# Fitting an antibody to a charged and greasy site on transmembrane protein 256

A site that mixes acidic side chains, exposed backbone and hydrophobic helical surface makes competing demands. Polar groups need partners to replace the water they lose on binding, while nonpolar surfaces need a close fit. This was the problem posed by transmembrane protein 256 from jawed vertebrates, and the binder was an antibody Fv.

Target sequence: MAAVVFRRVAGLSGALAVGLGAYGAHGFRRSDRDEYLKELFETANKYHFLHSLALLGVPHCRKPLLAGSLLTSGMVMFCGALYYQAVTGDPVFTRAAPFGGTMLIVGWAAMAL

Starting antibody: VH: QVQLVQSGAEVKKPGSSVKVSCKASGGSLLFERISWVRQAPGQGLEWMGWILPILGLTNYAQKFQGRVIITADESSNTAYMELNSLKSEDTAVYYCAKPRVYVRSPSTGSTKYYLKIWGQGTMVTVSS VL: DIVLTQTPLSLPVSLGDQASISCRSSQSLDDSDGNTALHWYLQKPGQSPKLLIYKVSNRASGVPDRFSGSGSGTDFTLKISRVEAEDLGVYFCSQSYDYYTLTFGAGTKLELK

The two are predicted to dock like this:
């Protein structure tokens, strides 16, 4: 059950990461914004793609529900906050990024158990 | 460099609607917050609202709430401003403008903007 | 809504005069990080408005150094050290303090006596 769920989440999230990366390269990078916002989008996209790949490994760990849930939730919080600020300029969710990052760290550690 | 080219002048009757177009060349509007600003003859500038096309997110000035609809078409790289229930007071030049968005502090800073690139303007005349 | 009050509304000058235009905001435009959202536009006769000064005191590309902006909080000033014929037109202050809205002052017409 958990293995199928996280494989499907990984596939859908990975496809979305590729799509957002393509829009970033073709349009967002050329927009008239501070370089910081452009870098923020690229960082969000990189972490989004890397952690989509990490979810493919979740079925192979001892505690797939724990690792998968932490990685998925952390990815949504971290990448979502960064994407939102990059696109809209509104930093309203930026304070959530450190909590998302912490969940990703703990999720990776859980894969090692 | 991005350029904004607007549709031609229009003459409308009171009670009708007008839809002004703003086409970008040299860059995509998809990620740009496009503003609409009008100027009645001999008067100052009035900000009407903006659209962020990627999200379809809009914000309208209170004066125009309920009468203005700002849209964008990604395939044609064009933003639109529609003003309904036209009155003689709506006779004005209508401008679209593209911003520069900036951040003071990466960690805690608010985002601000100013209107960097302006279209040539579209005269809309409302007369009976 | 943040109201911007410009004074004077009409400023007759002779060429070579010093000119000063005031913009007063209904609330402080200062940010906690010093990023003040007050901008100036010039509209020459028969033309679209063009950016003149951004972020209180920064001259836009191609703007001569005879133009200077200053101020903080609620009070802002645009100065022209020596007025030239090409400077005639209407000057507007503008604010973008809350990210979502943008307002303009009523304008100041700089004209020959």

Numbering runs sequentially along each chain shown. Antibody residues are labelled heavy or light, and all others belong to the target. Every structure, gain, loss and tie described here was computed rather than measured.

In the starting model, heavy CDR3 ran along the target loop containing Asp32, Arg33 and Asp34. Heavy CDR1 reached the helix bearing Tyr23, Gly27 and Phe28, while heavy CDR2 and light CDR3 met the stretch from Val87 to Asp90.

## Trial 1

Heavy R33T + P106L: predicted binding deteriorated sharply versus the starting design. Heavy Arg33 had grazed target Thr88, and heavy Pro106 had rested on Tyr36 while hydrogen-bonding to it through its backbone. The variant could not be placed reliably on the target, so contacts could not explain the loss. Both mutations were dropped.

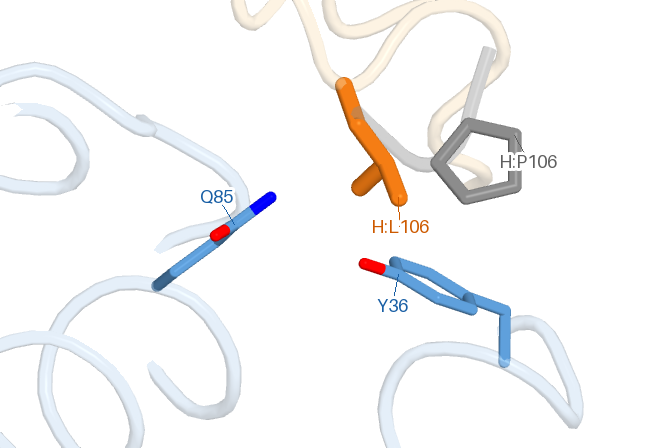
Heavy P106L near target Tyr36 and Gln85, with the old side chain gray, the new one orange and target residues blue. In every panel, a dashed line is a polar contact in that particular model; the discussion ignores those that don't recur across predictions.

## Trial 2

The heavy Y102H + P106W + K116N variant was compared with the starting design, and its predicted binding was judged far worse. No trustworthy complex emerged. Heavy Lys116 had formed a salt bridge with target Asp32, which a neutral asparagine cannot do. That may have mattered, but heavy Tyr102, at the edge of Asp34, and heavy Pro106 changed too. The starting design stayed.

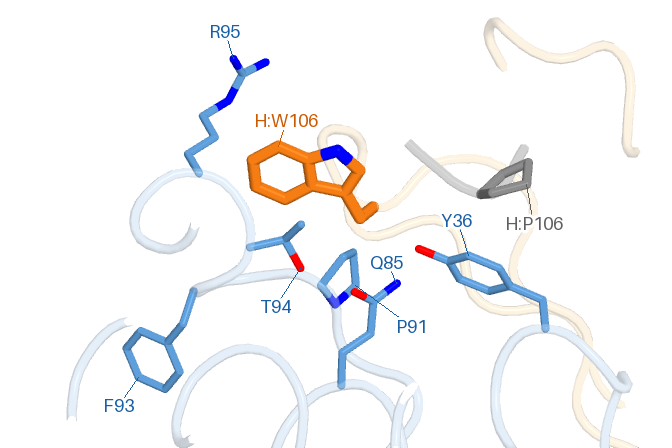
Heavy P106W, laid onto the earlier design's pose, near target Tyr36, Gln85 and Pro91.

## Trial 3

Heavy R100Y + light Y99F was predicted to leave the antibody better able to bind. Heavy Arg100 had formed salt bridges with target Asp32 and Asp34. Tyrosine gave these up but lay along Asp32, Arg33 and Asp34, hydrogen-bonding to Asp34 and keeping the bond to the Arg33 backbone. A broad ring with a polar tip may suit this loop as well as a charge does.

Light Phe99, lacking a hydroxyl, lost the bonds to the Thr88 and Gly89 backbone but still touched Gly89 and Asp90. Neither mutation could be credited alone, and the pair became the best design so far.

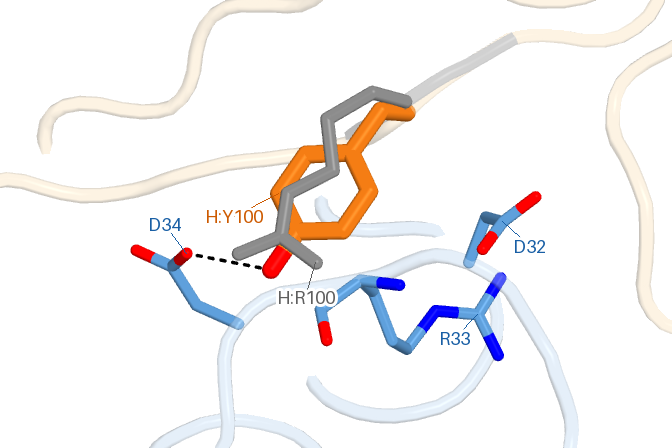
Heavy R100Y beside target Asp32, Arg33 and Asp34.

## Trial 4

When heavy R33F + P106K was applied, predicted binding went up. Heavy Arg33, by now hydrogen-bonded to the Thr88 backbone, gave way to a ring resting against that residue. Heavy Pro106 had lost steady contact, whereas lysine lay against Tyr36, and heavy Leu55 regained a contact with Val87 lost in trial 3. Added nonpolar contact plausibly helped, since even lysine has a long hydrocarbon stem. Both mutations were carried forward.

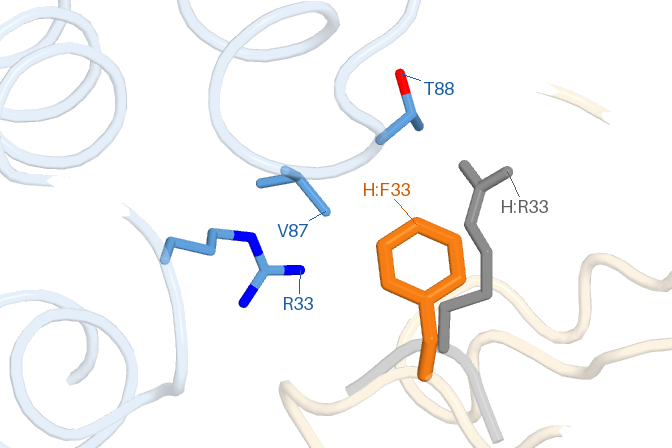
Heavy R33F near target Arg33, Val87 and Thr88.

## Trial 5

For heavy P99N + V103T + K112G, the computed strength of binding grew. Heavy Thr103 kept valine's backbone bond to Asp34 and its contact with Tyr36, gave up Leu37, and added a side-chain hydrogen bond to Asp34. Heavy position 99 only brushed Asp32 before and after, and heavy position 112 held no steady contact. The new bond or an altered loop shape could have helped, but neither was isolated. All three mutations were kept.

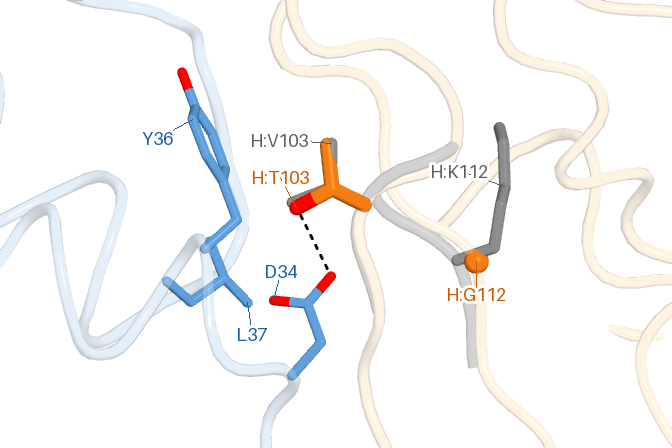
Heavy V103T + K112G, with target Asp34, Tyr36 and Leu37.

## Trial 6

Heavy F31W + G109H: predicted binding held steady versus the best design so far. Heavy Trp31 preserved phenylalanine's contacts with Tyr23, Gly27 and Phe28 and also reached Val87. Heavy His109 settled against Pro91 and Thr94, where glycine had hardly met the target. There appeared to be room for larger rings but no net reward, and neither was adopted.

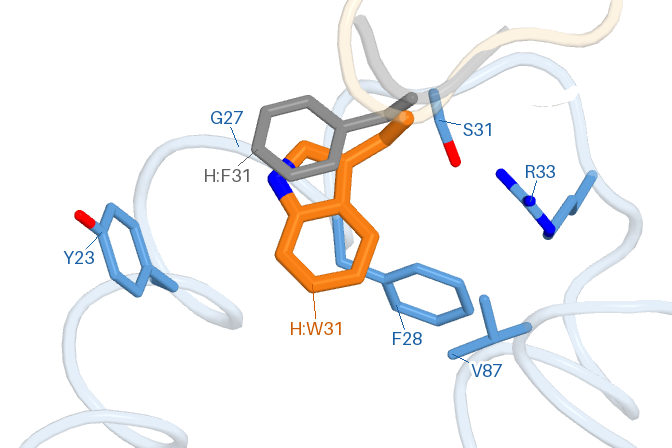
Heavy F31W among target Tyr23, Gly27, Phe28 and Val87.

## Trial 7

Heavy S110D + light Y100D was set against the best design so far, and its predicted binding was judged about equivalent. Heavy position 110 skimmed Pro91 with either side chain. Light Asp100 lost the hydrogen bond that tyrosine had made to target Asp90, which suggested that this bond contributed little. The pair was not kept.

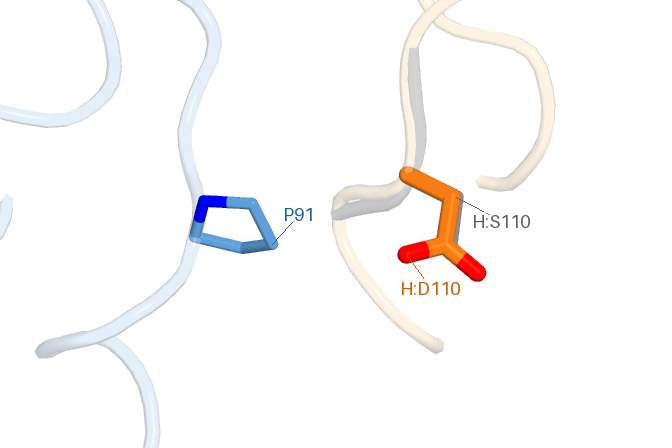
Heavy S110D beside target Pro91.

## Trial 8

Heavy L55V + T103V was expected to leave the antibody about as able to bind. Shortening heavy Leu55 removed its faint contact with Val87 and Thr88, while heavy Leu57 came to touch Thr88. Restoring heavy Val103 traded the side-chain bond to Asp34 for contact with Leu37, and the backbone bond survived. Either small branched residue therefore seemed acceptable, casting doubt on threonine as the source of the gain in trial 5. The design stayed unchanged.

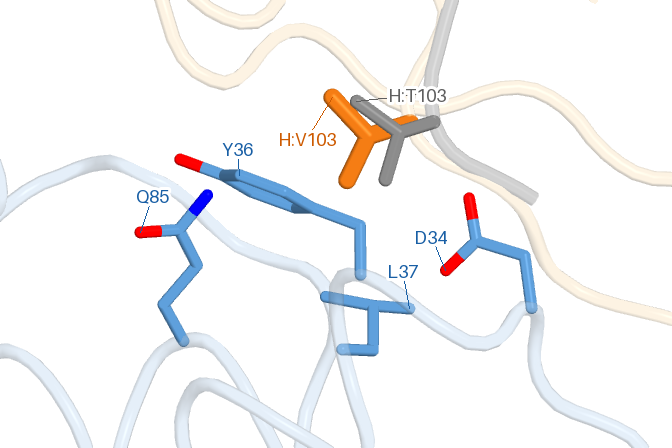
Heavy T103V near target Asp34, Tyr36 and Leu37.

## Trial 9

With heavy F31Q + V101Y + T111N, predicted binding went down steeply. Heavy Gln31 gained a hydrogen bond to the Gly27 backbone but lost Phe28. Heavy Val101 had paired its backbone with those of Asp32 and Asp34, and tyrosine kept only the Asp34 link. Heavy Asn111 reproduced threonine's contacts with Gly89. Lost aromatic contact and weakened backbone pairing were thus the likelier causes, and the variant was discarded.

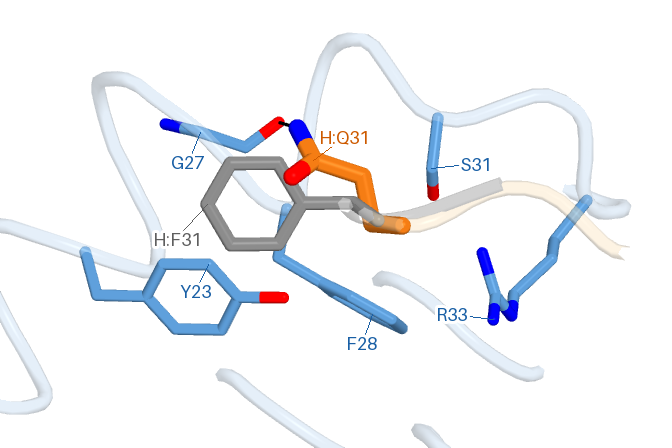
Heavy F31Q facing target Tyr23, Gly27 and Phe28.

## Trial 10

For heavy V101E + Y102N, the predicted strength of binding shrank greatly, and the model gave no dependable arrangement. Heavy Tyr102 had by now been resting on Asp34. Glutamate would bring negative charge near the target's aspartates, and losing valine, which favors an extended backbone, may have loosened the pairing. Neither mutation was retained.

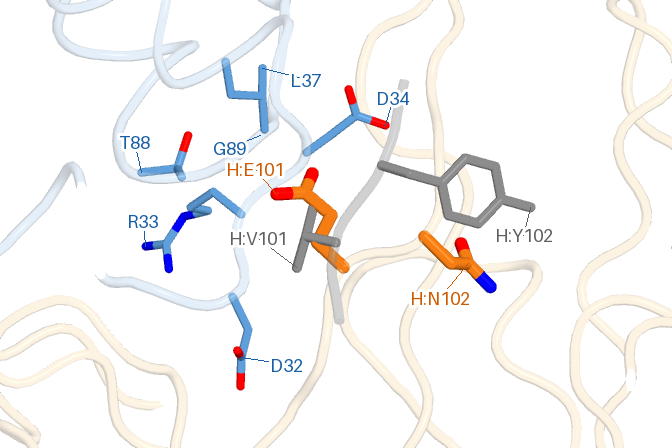
Heavy V101E + Y102N near target Asp32, Arg33 and Asp34.

## Trial 11

Heavy F31Y + V101G: modelled binding fell far below that of the best design so far. The antibody's position was again uncertain. Glycine can make the same backbone bonds as valine, but its flexibility may have made them costlier to form. The hydroxyl added at heavy position 31, in a largely nonpolar patch, could also have contributed. Both were rejected.

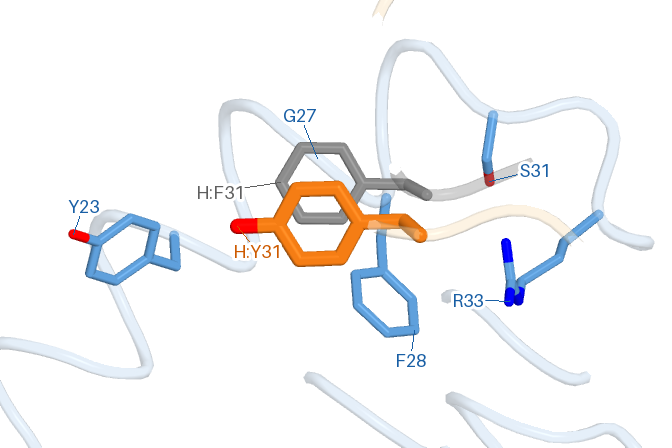
Heavy F31Y near target Tyr23, Gly27 and Phe28.

## Trial 12

Heavy L52S + G109P was compared with the best design so far, and its predicted binding was judged much worse. Heavy Leu52 had covered Val87 and Thr88, whereas the small, polar serine held neither. Heavy Pro109 gained contact with Pro91, Thr94 and Arg95, though its rigid backbone may have strained the loop. The new contacts apparently could not compensate, and the pair was dropped.

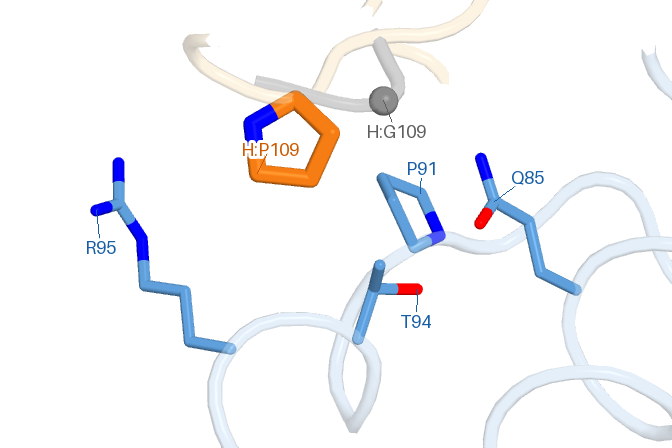
Heavy G109P beside target Pro91, Thr94 and Arg95.

## Trial 13

Heavy F33H + L52M + K116R was predicted to leave the antibody less able to bind. Heavy His33 lost the contact with Thr88, and heavy Met52 kept Thr88 but lost Val87. Heavy Arg116 preserved the salt bridge to Asp32, so thinner coverage of the nonpolar patch seemed the likelier explanation. None was carried forward.

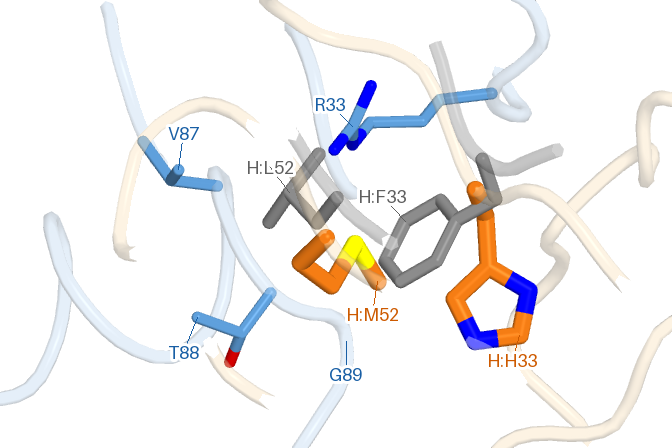
Heavy L52M + F33H near target Val87 and Thr88.

## Trial 14

When heavy L52I + Y102S was applied, predicted binding went down sharply. Heavy Ile52, branching closer to the backbone than leucine, missed Val87, and heavy Phe33 slipped off Thr88. Heavy Ser102 only grazed Asp34, where tyrosine had rested. Shape seemed to matter beyond hydrophobicity, although the two effects could not be separated. The variant was set aside.

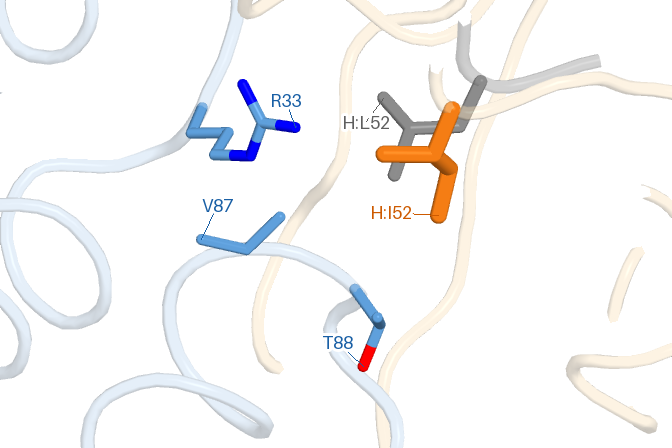
Heavy L52I near target Val87 and Thr88.

## Trial 15

For heavy F33Y + Y100I + G109E, the computed strength of binding shrank greatly. Heavy Tyr33 added a hydrogen bond to the Thr88 backbone, and heavy Glu109 bonded to Tyr36 and Gln85. Heavy Ile100, however, touched only Asp32 and lost the bond to the target's Arg33 backbone. Elsewhere, heavy Phe31 lost Phe28, heavy Leu52 lost Val87, and heavy Val101 lost its pairing with Asp32. Disruption at the center probably outweighed the new bonds, and the mutations were dropped.

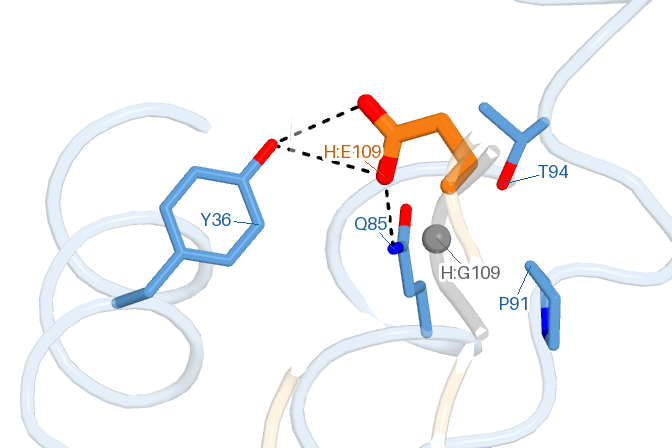
Heavy G109E near target Tyr36, Gln85 and Thr94.

## What the target wants from a binder

The overall best design came from trial 5 and carried heavy R33F + P99N + R100Y + V103T + P106K + K112G with light Y99F. Its interface was modelled with confidence, and its predicted binding was far better than at the start.

Final antibody: VH: QVQLVQSGAEVKKPGSSVKVSCKASGGSLLFEFISWVRQAPGQGLEWMGWILPILGLTNYAQKFQGRVIITADESSNTAYMELNSLKSEDTAVYYCAKNYVYTRSKSTGSTGYYLKIWGQGTMVTVSS VL: DIVLTQTPLSLPVSLGDQASISCRSSQSLDDSDGNTALHWYLQKPGQSPKLLIYKVSNRASGVPDRFSGSGSGTDFTLKISRVEAEDLGVYFCSQSYDFYTLTFGAGTKLELK

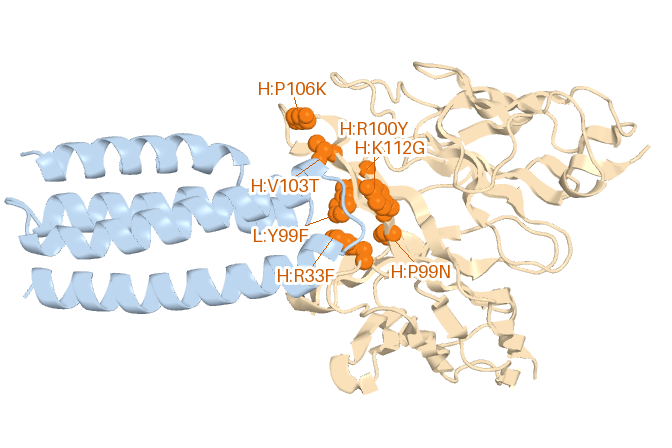
The final complex, with the target pale blue, the binder pale orange and side chains that differ from the start as orange spheres.

Because mutations came in groups, the preferences of single positions remain inferences. At the target's Asp32 to Asp34 loop, the predictions favored tyrosines at heavy 100 and 102, valine at heavy 101 for backbone pairing, and threonine or valine at heavy 103. Heavy Lys98 and Lys116 supplied positive charge for Asp32.

On the helical surfaces, they favored phenylalanine or tryptophan at heavy 31 against Tyr23, Gly27 and Phe28, and heavy Leu52 with heavy Phe33 over Val87 and Thr88. Heavy Lys106 lay against Tyr36, and heavy Thr111 bonded to the Gly89 backbone.

The predictions argued against replacing heavy Leu52, Val101 or Tyr102, since every variant that did so fared worse, and against more polar residues in place of heavy Phe31 or Phe33. Extra contacts around Pro91 brought no net gain, so the models favored preserving the backbone pairing and close nonpolar fit over extending the interface.